Researcher: What is the target?

Modeller: It is a But2 C-terminal domain-containing protein from the fungal family Ajellomycetaceae, possibly just one domain of it. The site combines several strands with neighbouring loops.

Researcher: The target sequence is: MHFLQATAFLLAALSLQSVSAIPARNPDRTPAECPNTRSSCKPGESGVLRVPEMRTISHGKLSPKIGHNIILGKVGERNYDQQMTFHLPQGAKKCSIMWDQGEKREFIVKSSGLVKIFPTEAGAGSIGTADFTNWPQVEGDHSHLVTTVDCEEKMSFNLSLVNDGSVKMRQDATNGWYIEYSY

The starting design, a 90-residue minibinder, is: MEELKEPVSIVLFDPETRRSVSFEAGVEEVLARLASAPFMVARIRLGGFMIEVFRDGRLSARSPSGERIEARANPELIRELLAEALRRAR

Co-folded model of the target and the binder:
């Protein structure tokens, strides 16, 4: 057994495993109904929401068709943008907008994958960026924090490439946009 | 040297958590964060340029036209590259 696991879990107590010696989550929050999500959702507990609804924005017009893949493009002044939408459990307060890549890079970026994220409110400035351009020095799965905002039960963001290029990615349990939320 | 007032985009990849954080800041704040924070790779973006700084001290930069520079990272070089990025964006 690990020295540390054995002995220190004495103190680990500590991480004796881990930190699970104390409740990881505070049950003092009133549990909200889990929204209809495909990700970790336990009432009243912090969690992760993946595979947001994606709608194309073309010529300033939001498509009524809901998809689930990242498809962004820019050629000069022509943008092929998207709006992503997450449905949060009621009562969640802090939302970290994230993206991740699974162990192997199985998505396509041409030229630049630098994306700006905007609230959908008219005139709002960017709240952060995500750079999908290749990360060859980072082996294995990895994740990226874009920004942290206050949660709302329905959260939508407009996504636009900054430079000429394209991003095409299937979103699933280990790839794409997600939110880490907490109460 | 021209003072760089435009905010730059930066991503710092933390090797321990395997997670990055990103933000926009002025060049001097970016340089201060590069000097003080641990990272596996840092990626700086301005005007179509991409500048990467690695934990072993390497720098790799790419212009929007595909020009490439490989060098040892230092603050003066980073300032110079960002000043050039601003000049070309105008």
């Amino acid at each position: 057994m690990h020295f540390l696991q054995a002995t220190a879990f004495l103190l680990a107590a500590l991480s004796l495993q881990s930190v699970s010696a104390i409740p990881a989550r505070n049950p003092d929050r009133t549990p909200a109904e889990c929204p209809n999500t495909r990700s970790s959702c336990k009432p009243g507990e912090s969690g992760v929401l993946r595979v947001p609804e994606m709608r194309t924005i073309s010529h300033g017009k939001l498509s009524p068709k809901i998809g689930h893949n990242i498809i962004l493009g820019k050629v000069g002044e022509r943008n092929y943008d998207q709006q992503m939408t997450f449905h949060l459990p009621q009562g969640a307060k802090k939302c970290s907008i994230m993206w991740d890549q699974g162990e192997k890079r199985e998505f396509i970026v041409k030229s630049s994958g630098l994306v700006k994220i905007f609230p959908t409110e008219a005139g709002a400035g960017s709240i952060g960026t995500a750079d999908f351009t290749n990360w060859p020095q980072v082996e294995g799965d990895h994740s990226h924090l874009v920004t942290t905002v206050d949660c709302e039960e329905k959260m939508s963001f407009n996504l636009s490439l900054v430079n000429d290029g394209s991003v095409k990615m299937r979103q699933d349990a280990t790839n794409g946009w997600y939110i880490e939320y907490s109460y | 040297m021209e003072e760089l007032k435009e905010p730059v985009s930066i991503v710092l990849f933390d090797p321990e958590t395997r997670r990055s954080v990103s933000f926009e800041a002025g060049v001097e704040e970016v340089l201060a964060r590069l000097a003080s924070a641990p990272f596996m790779v840092a990626r700086i973006r301005l005007g179509g340029f991409m500048i990467e700084v690695f934990r072993d001290g390497r720098l790799s930069a790419r212009s929007p036209s595909g020009e490439r520079i490989e060098a040892r990272a230092n603050p003066e070089l980073i300032r110079e590259l960002l000043a050039e990025a601003l000049r070309r964006a105008r």

How do they meet?

Modeller: The binder's second strand pairs with the target strand carrying Ser143 and Leu145, while its sheet faces the stretch from Thr129 to Asp141. Nothing here is measured: structures are predicted, and every effect is judged by a computed interface score. Each mutant is compared with the parent sequence, the best design so far.

Researcher: What about leucine in place of the binder's Ser9, glutamine in place of Phe13 and valine in place of Arg19?

Modeller: That mutant is far inferior by the score and has no reliable docking. In the parent, Ser9 hydrogen-bonds to the target's Thr129, Phe13 rests against Val138, His142 and His144, and Arg19 forms a salt bridge with Glu180. Losing the ring or the charge could matter, but the swaps cannot be separated.

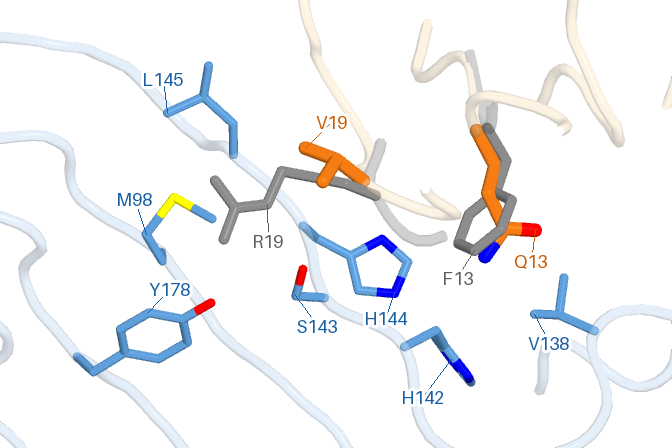
Valine 19 and glutamine 13 on the parent's pose near target Met98, Val138, His142 and His144, with old side chains gray, new ones orange and target residues blue. The close-ups each come from a single predicted structure, whose polar contacts are dashed; only those that persist from model to model count as bonds in the text.

Researcher: And glycine in place of Ser9, isoleucine in place of Arg18 and alanine in place of Phe54?

Modeller: Much weaker binding is predicted, with no trustworthy pose. Isoleucine cannot reproduce Arg18's side-chain hydrogen bonds to the target backbone at Glu139 and Asp141. The other swaps remove the hydroxyl that binds Thr129 and the ring against Gln137, so blame is uncertain.

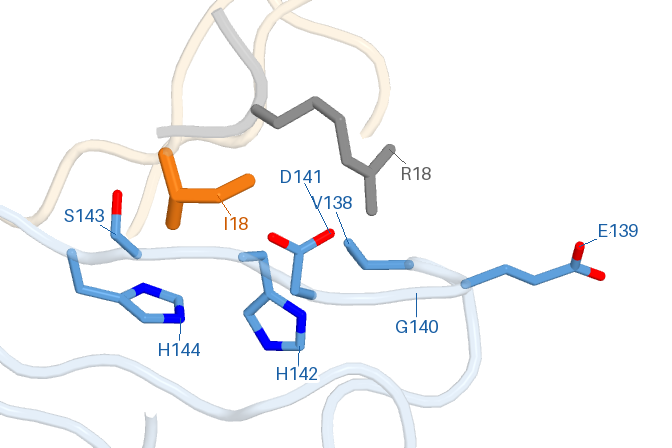
Isoleucine in place of Arg18, overlaid on the parent's pose beside target Glu139 and Asp141.

Researcher: Lysine in place of Arg18, by itself?

Modeller: It is predicted to be harmless, though no improvement. Lysine lacks the bond to Asp141 but keeps those to the backbone of Glu139 and Ser143. It also leans on His142, and the binder's Phe13 gains contact with Trp135. Another long, positive side chain apparently serves, but the parent retains arginine.

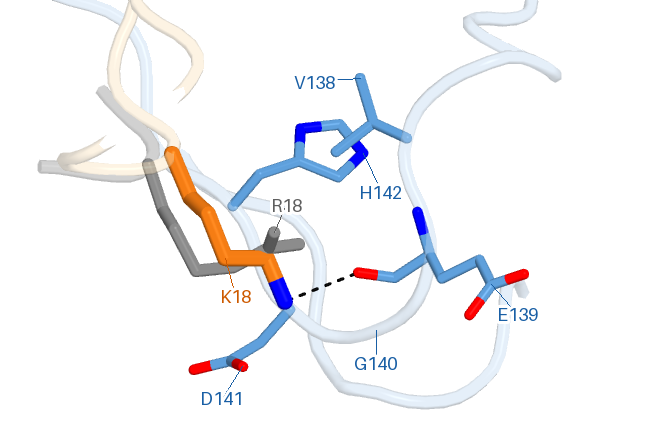
Lysine in place of Arg18, with target Glu139, Asp141 and His142.

Researcher: What does tryptophan in place of Ser9 do?

Modeller: This mutant is predicted to bind more tightly and becomes the parent sequence. Serine's hydrogen bond to Thr129 gives way to a broad ring lying across the target's Leu114, Thr129 and Asp131. The added packing seems to outweigh both that bond and those the binder's Ser22 loses to the backbone of Thr129 and Leu145.

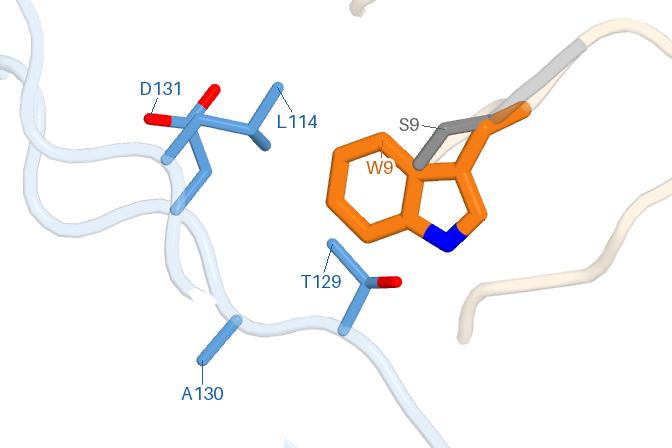
Tryptophan in place of Ser9, with target Leu114, Thr129, Ala130 and Asp131.

Researcher: Glutamate in place of Arg43?

Modeller: The swap is predicted to be very harmful, leaving the binder's placement uncertain. From the third strand, Arg43 forms a salt bridge with the target's Asp131, lies against Trp135 and hydrogen-bonds to the backbone of Thr133 and Asn134. Glutamate cannot donate those bonds and would probably repel Asp131.

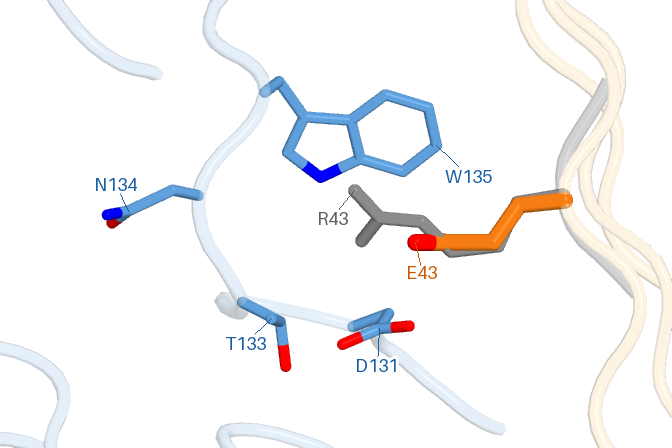
Glutamate in place of Arg43, set on the parent's pose near target Asp131, Thr133, Asn134 and Trp135.

Researcher: How about glutamate in place of Trp9, methionine in place of Val11 and alanine in place of Val21?

Modeller: By the score it is greatly inferior, and no convincing complex emerges. Glutamate would trade the ring for a negative charge near the target's Asp131. That is a plausible cause, but Val11's fit against Trp135 and Val21's against Leu145 change too.

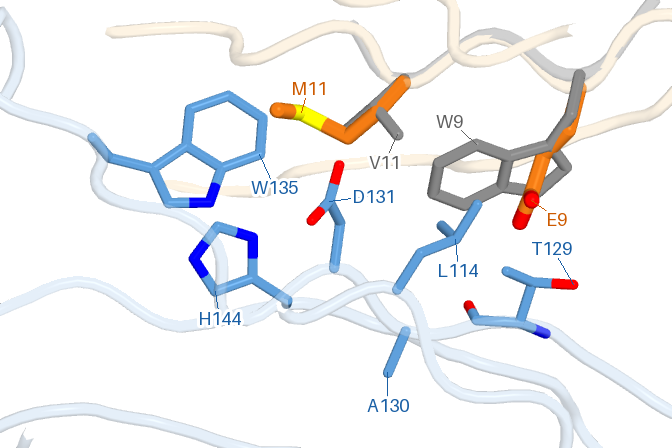
Glutamate 9 and methionine 11 on the parent's pose, with target Leu114, Asp131 and Trp135.

Researcher: Asparagine in place of Glu52, methionine in place of Phe54 and tyrosine in place of Arg62?

Modeller: The combination is superior by the score, so all three enter the parent sequence. On the fourth strand, Glu52's hydrogen bond to the target's Gln137 fades to a glancing contact, while methionine sits against Gln137 as phenylalanine does. Arg62 only grazes the target, and tyrosine makes no lasting contact. Elsewhere, Trp9 gains Ala130 and the binder's Met50 meets Thr133, although Val21 leaves Leu145. Slightly different seating may explain the gain, but no single swap can be credited.

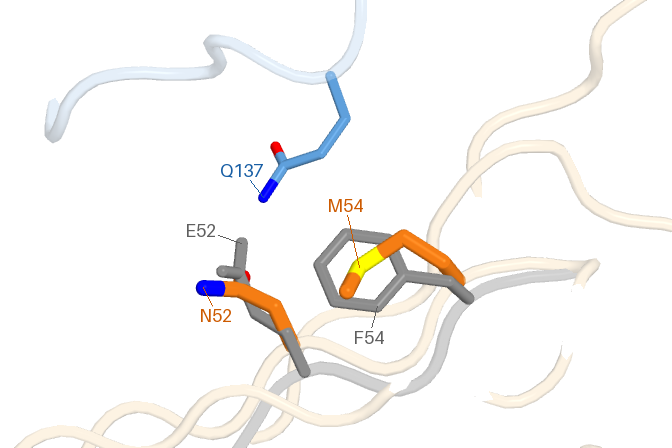
Methionine 54 and asparagine 52 beside target Gln137.

Researcher: And asparagine in place of Ser20?

Modeller: It is predicted to bind far more weakly. Ser20 pairs backbone to backbone with the target's Ser143 and Leu145 and hydrogen-bonds to His144. Asparagine still touches His144 and bonds to Leu145's backbone, but the pairing goes, the binder shifts and Trp9 loses Ala130. This spot probably suits serine's small size and hydroxyl.

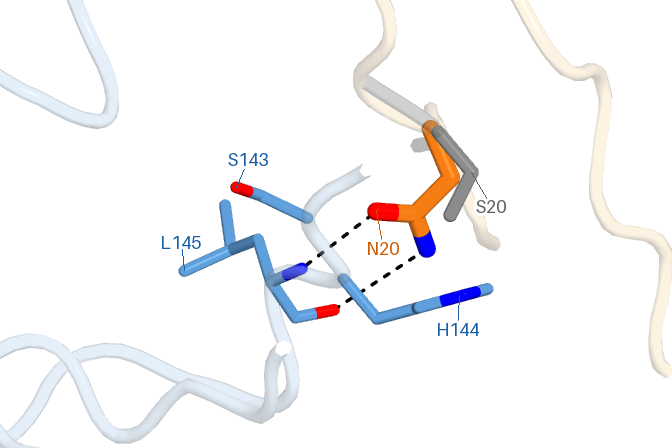
Asparagine in place of Ser20, with the old binder laid onto the new pose by target Ser143, His144 and Leu145.

Researcher: Valine in place of Arg43, asparagine in place of Arg45 and serine in place of Asn52?

Modeller: Together they are predicted to be severely harmful, with no dependable pose. Both arginines form salt bridges with the target's Asp131, and Arg45 also contacts Leu114 and hydrogen-bonds to Thr133. Short, neutral replacements presumably leave that acid without a partner, though the swap at 52 may contribute.

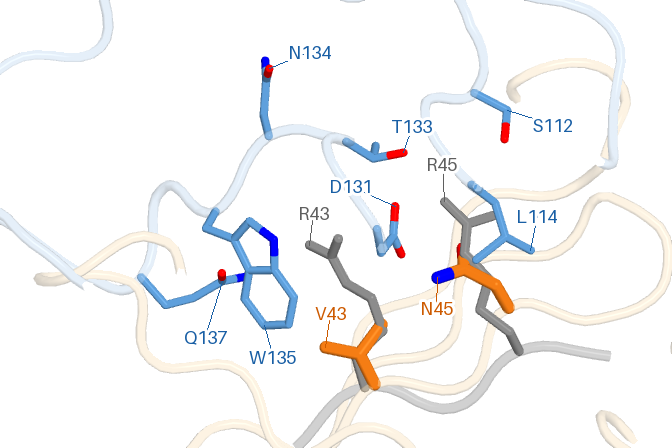
Valine 43 and asparagine 45 on the parent's pose, near target Leu114, Asp131 and Trp135.

Researcher: What if serine goes back in place of Trp9?

Modeller: The mutant is far inferior by the score. Tryptophan covers the target's Leu114, Thr129, Ala130 and Asp131, whereas serine merely brushes Thr129. This reinforces the inference that a broad side chain suits the patch.

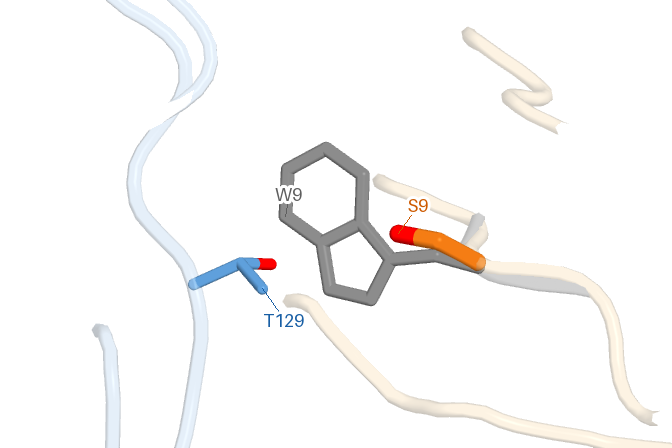
Serine in place of Trp9 near target Thr129, with the old binder laid onto the new pose.

Researcher: Glutamine in place of Trp9, threonine in place of Arg18 and glutamine in place of Ser20?

Modeller: Predicted binding is much weaker, and the docking is unresolved. The ring over the target's Leu114 goes, threonine is probably too short to reach Glu139, and glutamine may crowd the strand pairing beside His144. Any of these could be responsible.

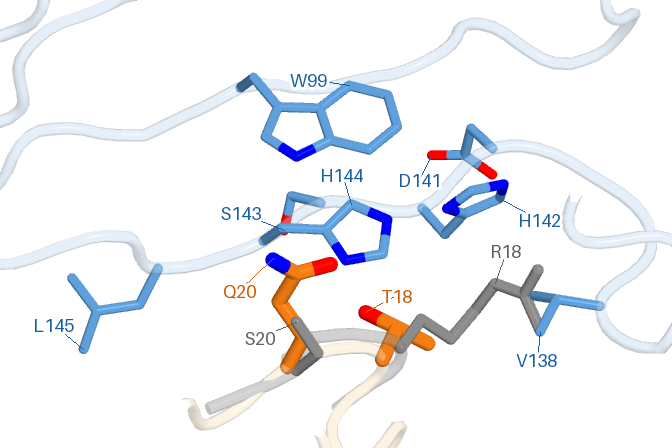
Glutamine 20 and threonine 18 on the parent's pose, with target Asp141, Ser143 and His144.

Researcher: Glycine in place of Arg43?

Modeller: That is predicted to be highly harmful, and the binder finds no clear position. Glycine removes the side chain linking the target's Asp131, Thr133, Asn134 and Trp135, and may loosen the binder's strand. Since it adds no negative charge, repulsion need not be the whole explanation for the glutamate result.

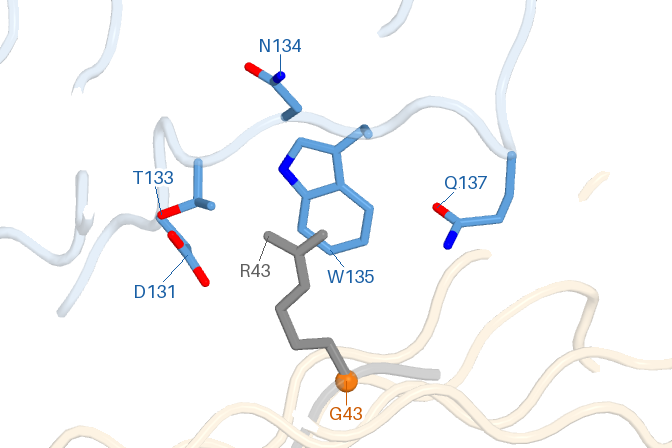
Glycine in place of Arg43, overlaid on the parent's pose near target Asp131 and Trp135.

Researcher: And leucine in place of Ser20?

Modeller: It is inferior by the score, though less drastically than asparagine. Leucine keeps the backbone pairing and nestles against the target's Trp135, His142 and His144, but cannot make serine's bond to His144. The binder's Val21 and Ser22 regain contact with Leu145, yet Phe13 loses both histidines and Arg18 its pairing with Ser143. The extra bulk seems to displace useful neighbours.

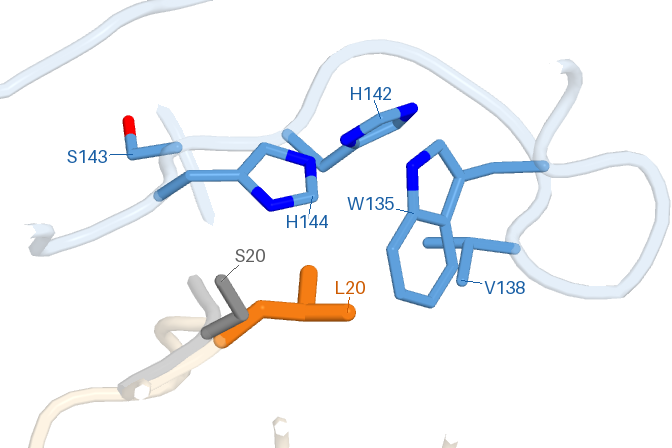
Leucine in place of Ser20, with the old binder laid onto the new pose by target Trp135, His142 and His144.

Researcher: Methionine in place of Phe13, glutamine in place of Arg19 and lysine in place of Arg43?

Modeller: These fairly conservative swaps are predicted to be very harmful, giving no credible pose. They remove the ring against the target's histidines, the charge facing Glu180 and the forked tip that bonds to Thr133 and Asn134. Whether lysine alone would serve at 43 remains unknown.

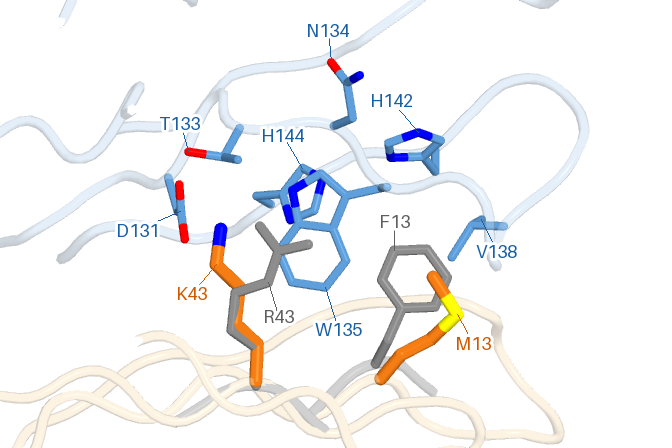
Lysine 43 and methionine 13 on the parent's pose, with target Asp131, Trp135, His142 and His144.

Researcher: Glycine in place of Asn52?

Modeller: Far weaker binding is predicted. Asparagine only skims the target's Gln137 and glycine has no persistent contact, so the contacts do not explain the size of the drop. Glycine's flexibility may unsettle the binder's sheet.

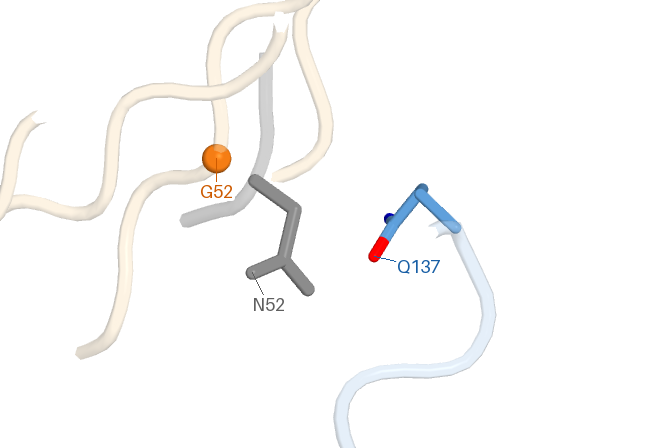
Glycine in place of Asn52, beside target Gln137.

Researcher: Tyrosine in place of Phe13, threonine in place of Val41 and lysine in place of Arg45?

Modeller: This mutant is greatly inferior by the score, with no well-defined complex. Hydroxyls appear where Phe13 meets the target's Val138 and Val41 meets Trp135 and Gln137, and burying them could be costly. Lysine may also reproduce Arg45's bonds to Asp131 and Thr133 poorly. Their separate effects are unknown.

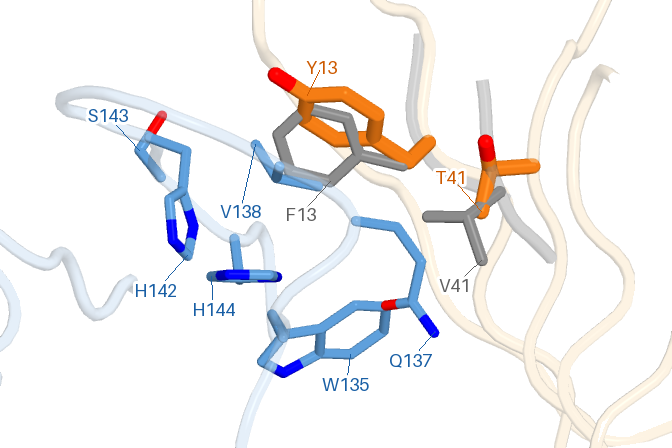
Tyrosine 13 and threonine 41 on the parent's pose, with target Trp135, Gln137, Val138 and His144.

Researcher: Which design is best overall?

Modeller: The one carrying Trp9, Asn52, Met54 and Tyr62. It is far superior to the start by the score, and its interface is confidently predicted.

Its sequence is: MEELKEPVWIVLFDPETRRSVSFEAGVEEVLARLASAPFMVARIRLGGFMINVMRDGRLSAYSPSGERIEARANPELIRELLAEALRRAR

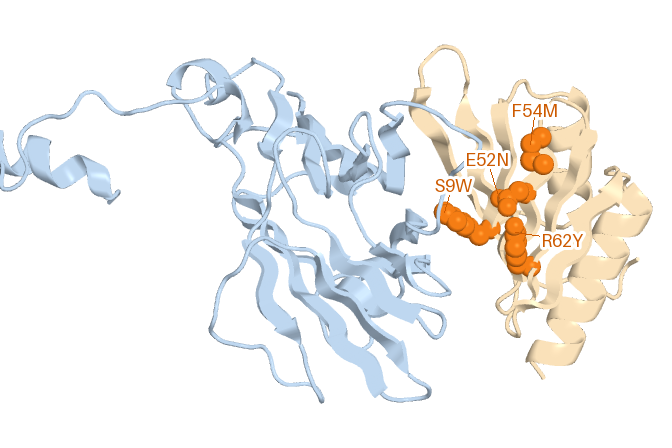
The final complex, with the target pale blue, the binder pale orange and side chains that differ from the start as orange spheres.

Researcher: So what does this target want from a binder?

Modeller: The predictions favor a broad aromatic at binder position 9, over the target's Leu114 and Thr129, and arginine at 43, engaging Asp131 and the Trp135 loop. They favor a small serine at 20, bonding to His144 within the strand pairing, and arginine or lysine at 18, reaching Glu139's backbone.

Less certainly, since these change only in combinations, they favor nonpolar Val11, Phe13 and Val41 around Trp135 and Val138, Arg19 facing Glu180, Arg45 facing Asp131, and Asn52, Met54 and Tyr62 as a set. They argue against shrinking position 9, enlarging 20, putting an acid at 43, or placing glycine at 43 or 52.